# Substitutions in a nanobody against a Bacteroides DUF1579 protein

The target was a DUF1579 domain-containing protein from Bacteroides. Its binding site lay mostly on β-strands, with a small contribution from loops, and mixed aromatic and aliphatic side chains with polar and charged ones.

Target sequence: MKNLFLSTMIILSMLLGTSEMRAQTTEAQLNQVELLKQYFGTWKSDYKDTTYVFVMTAYGKGMQVNFKASTKGKVIWQCKQVWGYDKESDKILGMLLNRASSSTSFYVSWFISKNVNETIEYVVRNDGKLEKTNSQWKEDFKSRDMFIQSHMINNKTVSMRTFMRVK

Starting nanobody (VHH) sequence: QVQLQESGGGLVQPGGSLRLSCTASESISSLLYIGWYRQISGKERELVARIYTIDGDTDYSDSVKGRFTITRDNTKNTVYLQMNSLKRGDTAVYYCNALKMISFSIIEIWGQGTQVTVSS

Predicted starting complex, target first:
Amino acid sequence: MKNLFLSTMIILSMLLGTSEMRAQTTEAQLNQVELLKQYFGTWKSDYKDTTYVFVMTAYGKGMQVNFKASTKGKVIWQCKQVWGYDKESDKILGMLLNRASSSTSFYVSWFISKNVNETIEYVVRNDGKLEKTNSQWKEDFKSRDMFIQSHMINNKTVSMRTFMRVK
Amino acid sequence: QVQLQESGGGLVQPGGSLRLSCTASESISSLLYIGWYRQISGKERELVARIYTIDGDTDYSDSVKGRFTITRDNTKNTVYLQMNSLKRGDTAVYYCNALKMISFSIIEIWGQGTQVTVSS
């Protein structure tokens, strides 16, 4: 009489269960609300004679952002953004209002790993429906004090910028 | 996405004039600034002139002040560089240049360039 077959089935069942638990554990590490906190603070990037400053502050489970771009001490661009966590999609939804124009941008953002956030853009069509554009952004937190922002159009990187936290 | 198309370069005698045009593929009022750089052979690109779109203020390099004038036509999405009293030292490739803000990024846009040659 061999009980070896019964033991083998129990071991195999345990291995299958551990595989599913590991996948679930990996997904649970991507808490979007917690990961969003990496943005909080003031961030600076310089490009030629232009200085680009974000002030990102908590608001509920989301954040609000103030932007300025300045050239030779002159503010040449300002905008405000609001970003909110949406439980149903598990995404961070954003809207951007600039001071100088009537255009409004809508965004969907989420962390794809502990250090990397992706953002896609939507526009409103004439029929009132949302349409995804060809733009996307990636922000890669290299440390607590540094992220690299990439802009892609049709999956091709068209710009990269390094942002440093201001102490 | 934003494309810049230059025209108006060419050959001119010292003391002559040229007018460069740059047409953007979208409204220039959506840009942070639009203007012109030039590259003199063997040198790095240098600012010539630009217009800040928020208020229409202008910025000129010292070497062209009083000789060059930048203007815009928002209805044609076009900026112009009127170049007067041209000198041999103005010989360069002239590039249209703009900055655009998208979300958290600044995107720099360049035209293909147009040759200006000032020779006797």

Residues are numbered sequentially along each chain, not by an antibody scheme. Every structure and binding outcome here was predicted by computer, and none was measured.

In the starting model, the binder's CDR1 loop placed Leu32 against target Ile76 and Trp77. CDR2 made salt bridges with target Asp49, Lys72 and Lys74, while CDR3 lay across a largely aromatic surface. Each mutant was built on the best design so far, called the current lead, and compared with it.

## 1. Asp59Thr

With Asp59Thr, predicted binding went down. In CDR2, Asp59 had formed a salt bridge with target Lys72, although it also sat near the like charge of target Asp49. The neutral threonine held no lasting contact, the binder shifted, and its Leu32 lost touch with target Ile76. In this setting, the attraction probably outweighed the repulsion.

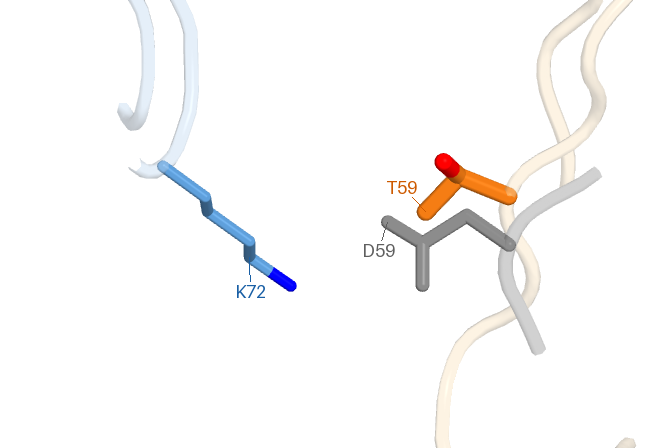
Asp59Thr with target Lys72, showing the old side chain in gray, the new one in orange and the target in blue. Here and below, any dashes link polar atoms that lie close in one sampled model; the text goes by what most predictions agree on, which may be fewer bonds.

## 2. Ile54Arg

Ile54Arg left predicted affinity about the same and was not kept. Both isoleucine and arginine only grazed target Ile76. This CDR2 position apparently contributed too little for even a new charge to matter.

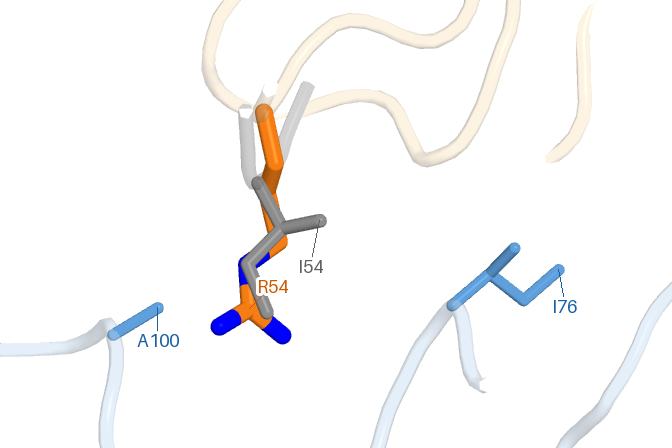
Ile54Arg with target Ile76 and Ala100.

## 3. Phe104Pro

The Phe104Pro mutant was predicted to be a far weaker binder than the current lead. In CDR3, Phe104 had rested against target Phe54 and Trp83, with its backbone hydrogen-bonded to target Gln149. The mutant could not be placed reliably, so its contacts were unknown. Proline restricts the backbone and lacks an amide hydrogen, and it may have distorted the loop.

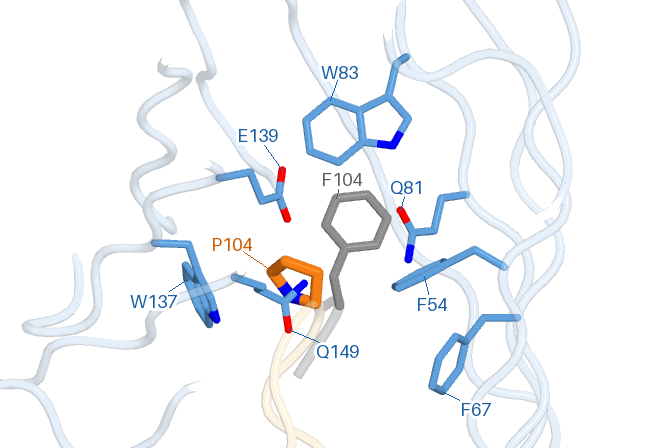
Phe104Pro with target residues including Phe54, Trp83 and Gln149.

## 4. Leu99Gln

Given Leu99Gln, affinity was expected to decrease. Leu99, early in CDR3, had only brushed target Thr50, whereas glutamine hydrogen-bonded to target Tyr52. Contacts changed elsewhere too: binder Ser103 gained a backbone hydrogen bond to target Gln81, but binder Leu32 and Ile102 parted from target Ile76 and His151, respectively. The new bonds perhaps failed to repay the lost packing and the cost of stripping water from an amide.

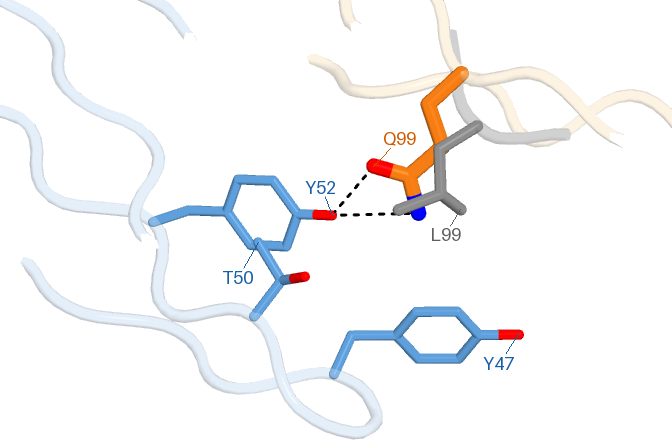
Leu99Gln with target Tyr47, Thr50 and Tyr52.

## 5. Ser105Glu

Under Ser105Glu, modelled binding was far worse. The small CDR3 serine had hydrogen-bonded to target Trp137, and the glutamate mutant gave no dependable arrangement of the complex. A longer, charged side chain plausibly did not fit where a hydroxyl had.

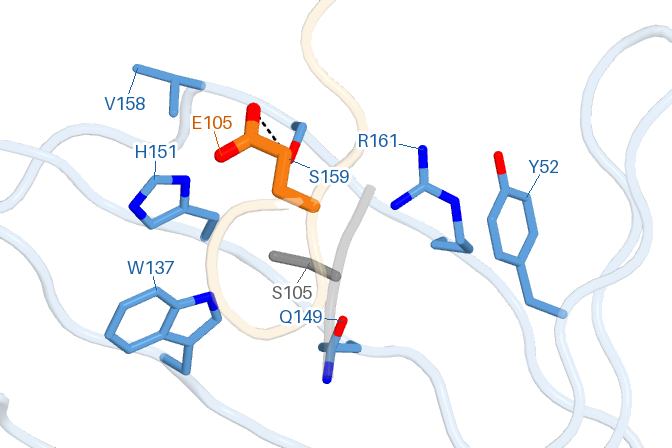
Ser105Glu with target residues including Trp137, Gln149 and His151.

## 6. Phe104Leu

With Phe104Leu, predicted binding stayed about where it was, and the starting design remained the current lead. Leucine kept the contact with target Trp83 and met target Tyr107 and Trp137, while giving up target Phe54 and the backbone bond to target Gln149. Binder Tyr52 also reached target Lys74. The even trade suggested that position 104 did not require an aromatic ring.

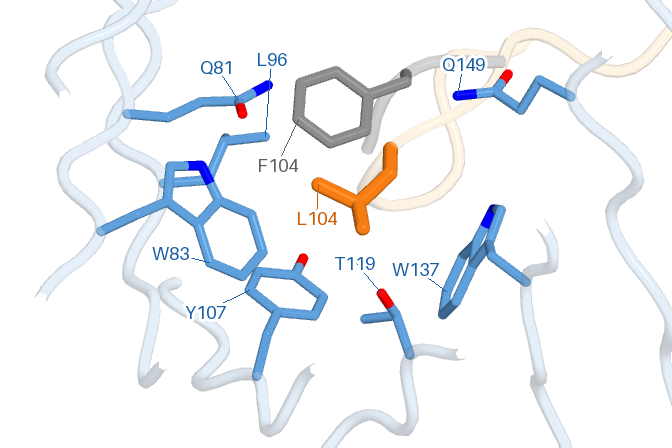
Phe104Leu with target residues including Trp83, Tyr107 and Trp137.

## 7. Leu32Phe

Leu32Phe worsened computed affinity. The CDR1 phenylalanine retained leucine's contacts with target Ile76 and Trp77 and extended to target Phe67 and Ala69. These contacts did not explain the decline, but they showed that touching more of the target need not help.

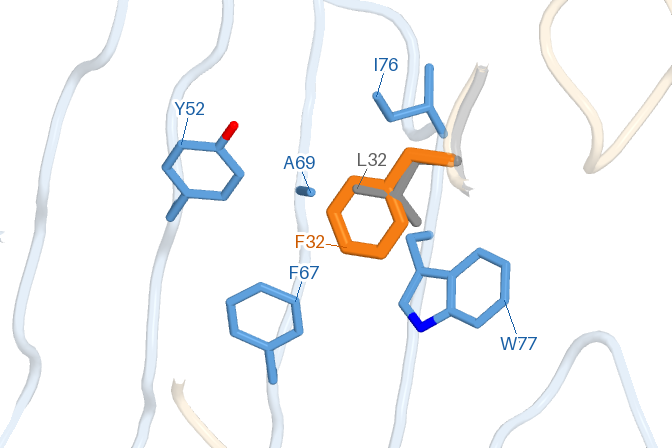
Leu32Phe with target residues including Phe67, Ala69, Ile76 and Trp77.

## 8. Ser103Phe

The Ser103Phe mutant was modelled as a weaker binder than the current lead. In CDR3, serine had lain against target Tyr107 and Trp137. Phenylalanine kept the former but exchanged the latter for target Trp83, and binder Tyr33 gained contact with target Ile76. Because binder Phe104 already used that same Trp83, the neighbouring rings may have competed for space.

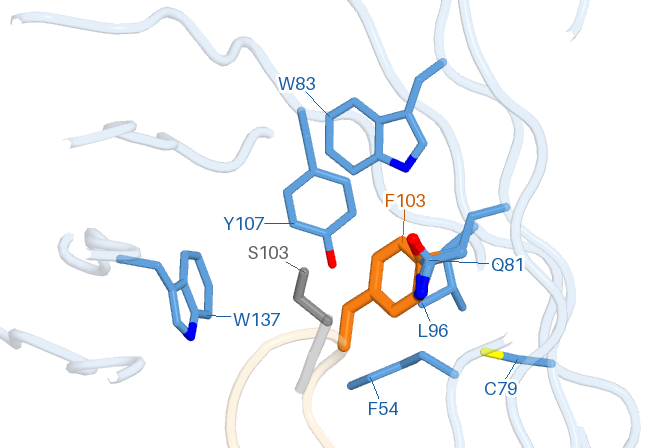
Ser103Phe with target residues including Trp83, Tyr107 and Trp137.

## 9. Phe104Arg

Given Phe104Arg, affinity was expected to increase, and this mutant became the current lead. Like leucine, arginine gave up target Phe54 and Gln149 and settled against target Trp83, Tyr107 and Trp137. It also formed a salt bridge with target Glu139. Among other adjustments, binder Tyr33 reached target Thr71, and binder Ile106 replaced binder Met101 against target Phe67.

Arginine can lay its long chain and flat guanidinium group against aromatic rings while pairing with an acid. Since leucine had met the same rings without benefit, the salt bridge was the likeliest source of the gain.

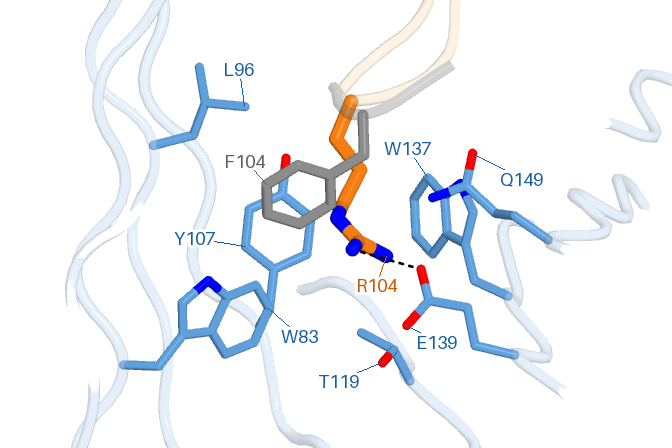
Phe104Arg, with the old binder laid onto the new pose, beside target residues including Trp83, Tyr107, Trp137 and Glu139.

## 10. Met101Ser

Under Met101Ser, predicted binding was better, making Met101Ser/Phe104Arg the current lead. The CDR3 methionine had leaned on target Trp77. Serine preserved that contact and added a hydrogen bond to the same residue, which binder Ile106 now touched as well. The smaller side chain probably offered the tryptophan a polar partner while making room for the isoleucine.

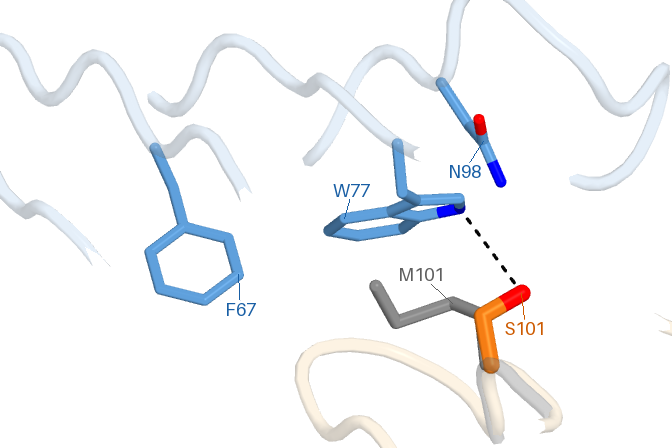
Met101Ser with target Phe67, Trp77 and Asn98.

## 11. Leu99Tyr

With Leu99Tyr, predicted binding fell sharply. Leucine had only skimmed target Thr50, Tyr52 and Ile76, whereas tyrosine pressed against target Thr50 and Ile76. Despite some new polar contacts elsewhere, binder Ile106 lost its backbone hydrogen bond to target Arg161, and binder Ile102 left target Ile153. As with glutamine, closer engagement at position 99 seemed to disturb the rest of CDR3.

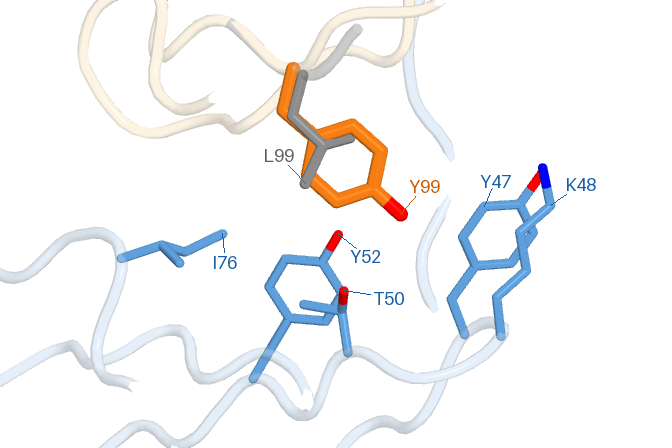
Leu99Tyr with target residues including Thr50, Tyr52 and Ile76.

## 12. Asp55Val

Asp55Val greatly worsened computed affinity. The CDR2 aspartate had formed a salt bridge with target Lys74, and valine found no stable partner. Binder Asp57 also stopped packing against that lysine, and CDR1 lost contacts with target Thr71 and Ile76. The charge pair may therefore have helped to seat both loops.

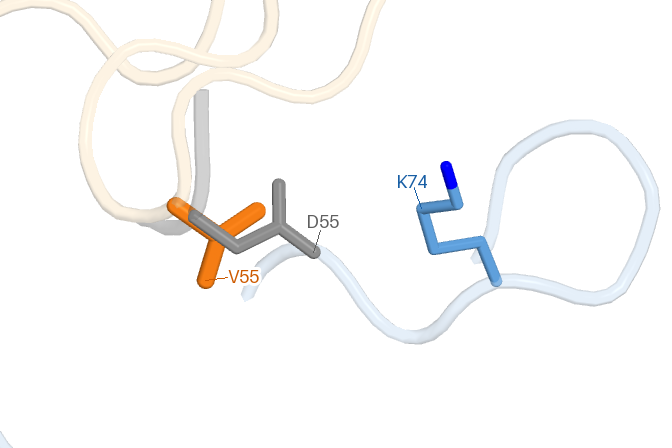
Asp55Val with target Lys74.

## 13. Ile107Glu

The Ile107Glu mutant was predicted to bind far more weakly than the current lead. In CDR3, isoleucine had covered target Val158 and Ser159. Glutamate instead hydrogen-bonded to target His151 and Ser159, while binder Ile102 and Ser105 lost their packing with target Ile153 and His151, respectively. This patch apparently suited a nonpolar side chain better than a carboxylate, which is costly to remove from water.

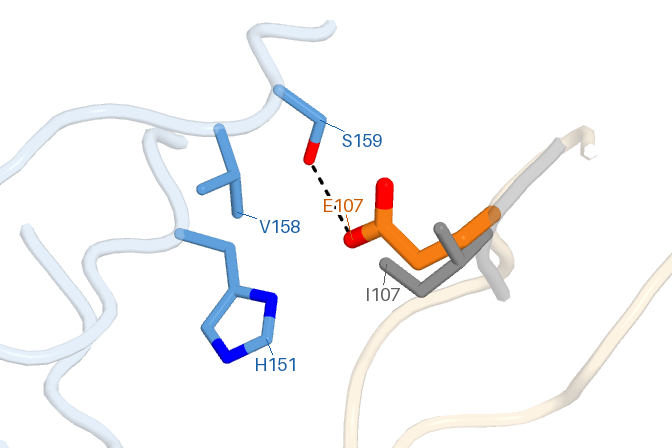
Ile107Glu with target His151, Val158 and Ser159.

## 14. Ile106Asn

Given Ile106Asn, affinity was expected to drop steeply. This CDR3 isoleucine had nestled among target Tyr52, Phe67 and Trp77, with its backbone bonded to target Arg161. No trustworthy pose emerged for the mutant. Asparagine is similar in size but polar, and was probably a poor match for the aromatic cluster.

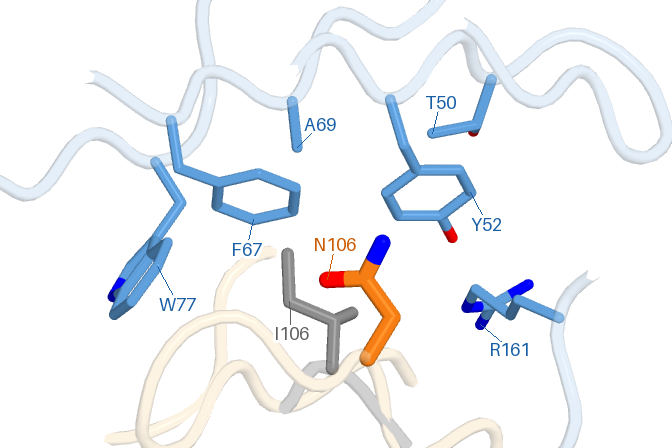
Ile106Asn, laid onto the earlier design's pose, with target residues including Tyr52, Phe67, Trp77 and Arg161.

## 15. Ile106Pro

Under Ile106Pro, modelled binding was far worse. Proline kept target Tyr52 and Phe67 and the backbone bond to target Arg161, but no longer reached target Trp77. Binder Ile102 and Ser105 also lost packing contacts. Taken with the asparagine result, this suggested that the position needed isoleucine's reach and backbone shape as well as its nonpolar character.

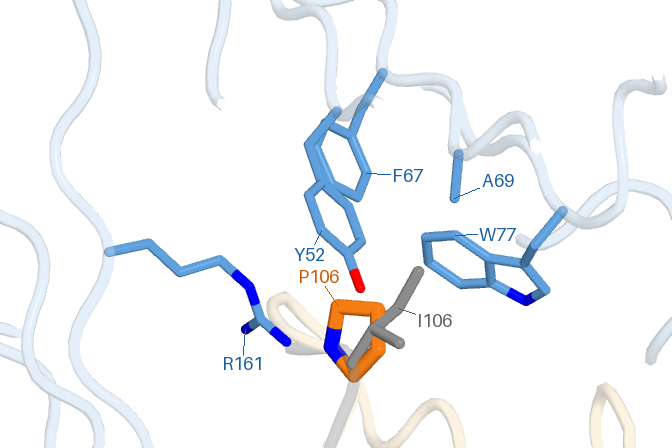
Ile106Pro with target residues including Tyr52, Phe67, Trp77 and Arg161.

## 16. Arg104Phe

With Arg104Phe, predicted binding went down a long way. This restored the original phenylalanine while retaining binder Ser101. The ring kept arginine's contacts with target Trp83, Tyr107 and Trp137 and added target Leu96 and Thr119, but could not form the salt bridge with target Glu139. Binder Tyr33, Ile102 and Ile107 lost contacts too. The reversal supported the inference that charge pairing was worth more here than broader packing.

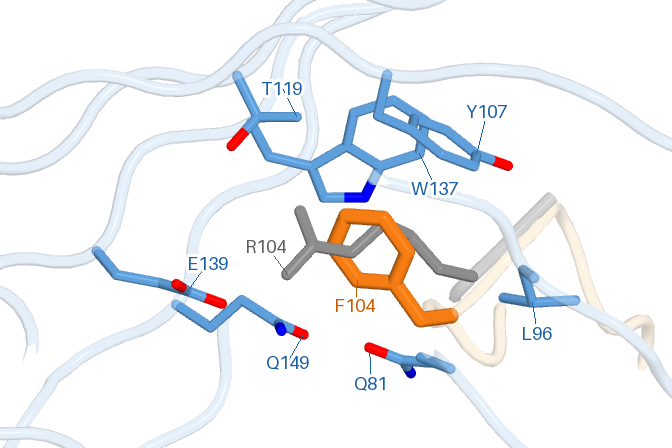
Arg104Phe with target residues including Leu96, Tyr107, Trp137 and Glu139.

## 17. Asp55Gln

Asp55Gln severely reduced predicted affinity. The salt bridge to target Lys74 disappeared, glutamine made no persistent contact, and binder Asp57 again lost its packing against the lysine. Since both nonpolar valine and polar glutamine fared poorly, the negative charge was probably what mattered.

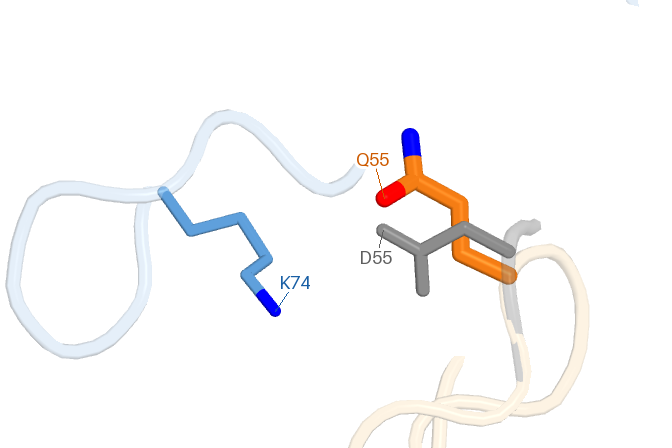
Asp55Gln with target Lys74.

## The resulting design and the target's preferences

The best design overall was Met101Ser/Phe104Arg. It was predicted to bind far better than the starting nanobody, and its interface was modelled with confidence.

Final sequence: QVQLQESGGGLVQPGGSLRLSCTASESISSLLYIGWYRQISGKERELVARIYTIDGDTDYSDSVKGRFTITRDNTKNTVYLQMNSLKRGDTAVYYCNALKSISRSIIEIWGQGTQVTVSS

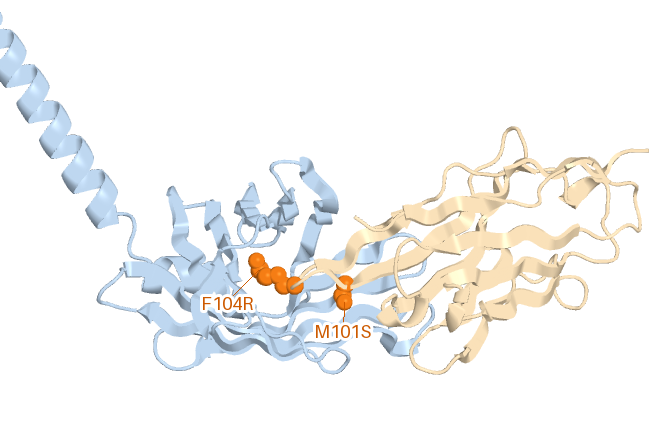
The whole final complex, with the target in pale blue, the binder in pale orange and the side chains of binder Ser101 and Arg104 as orange spheres.

In CDR3, the predictions favored arginine at binder position 104, lying among target Trp83, Tyr107 and Trp137 and pairing with target Glu139. They favored small hydroxyl side chains around it. In the final model, binder Ser101 hydrogen-bonded to target Trp77, binder Ser103 to target Tyr107 and Glu121, and binder Ser105 to target Trp137 and His151. Branched nonpolar residues were preferred next, with binder Ile106 against target Tyr52, Phe67 and Trp77, and binder Ile107 over target Val158 and Ser159.

Outside CDR3, the predictions favored an acid at binder position 55 facing target Lys74, and leucine over phenylalanine at binder position 32. Aspartate was preferred to threonine at binder position 59 in the starting design, although its salt bridge was absent from the final model.

The binder changes they argued against were proline at 104 or 106, polar or charged replacements for the isoleucines at 106 and 107, glutamate at 105, glutamine at 99, loss of the charge at 55, and aromatic bulk at 32, 99 or 103.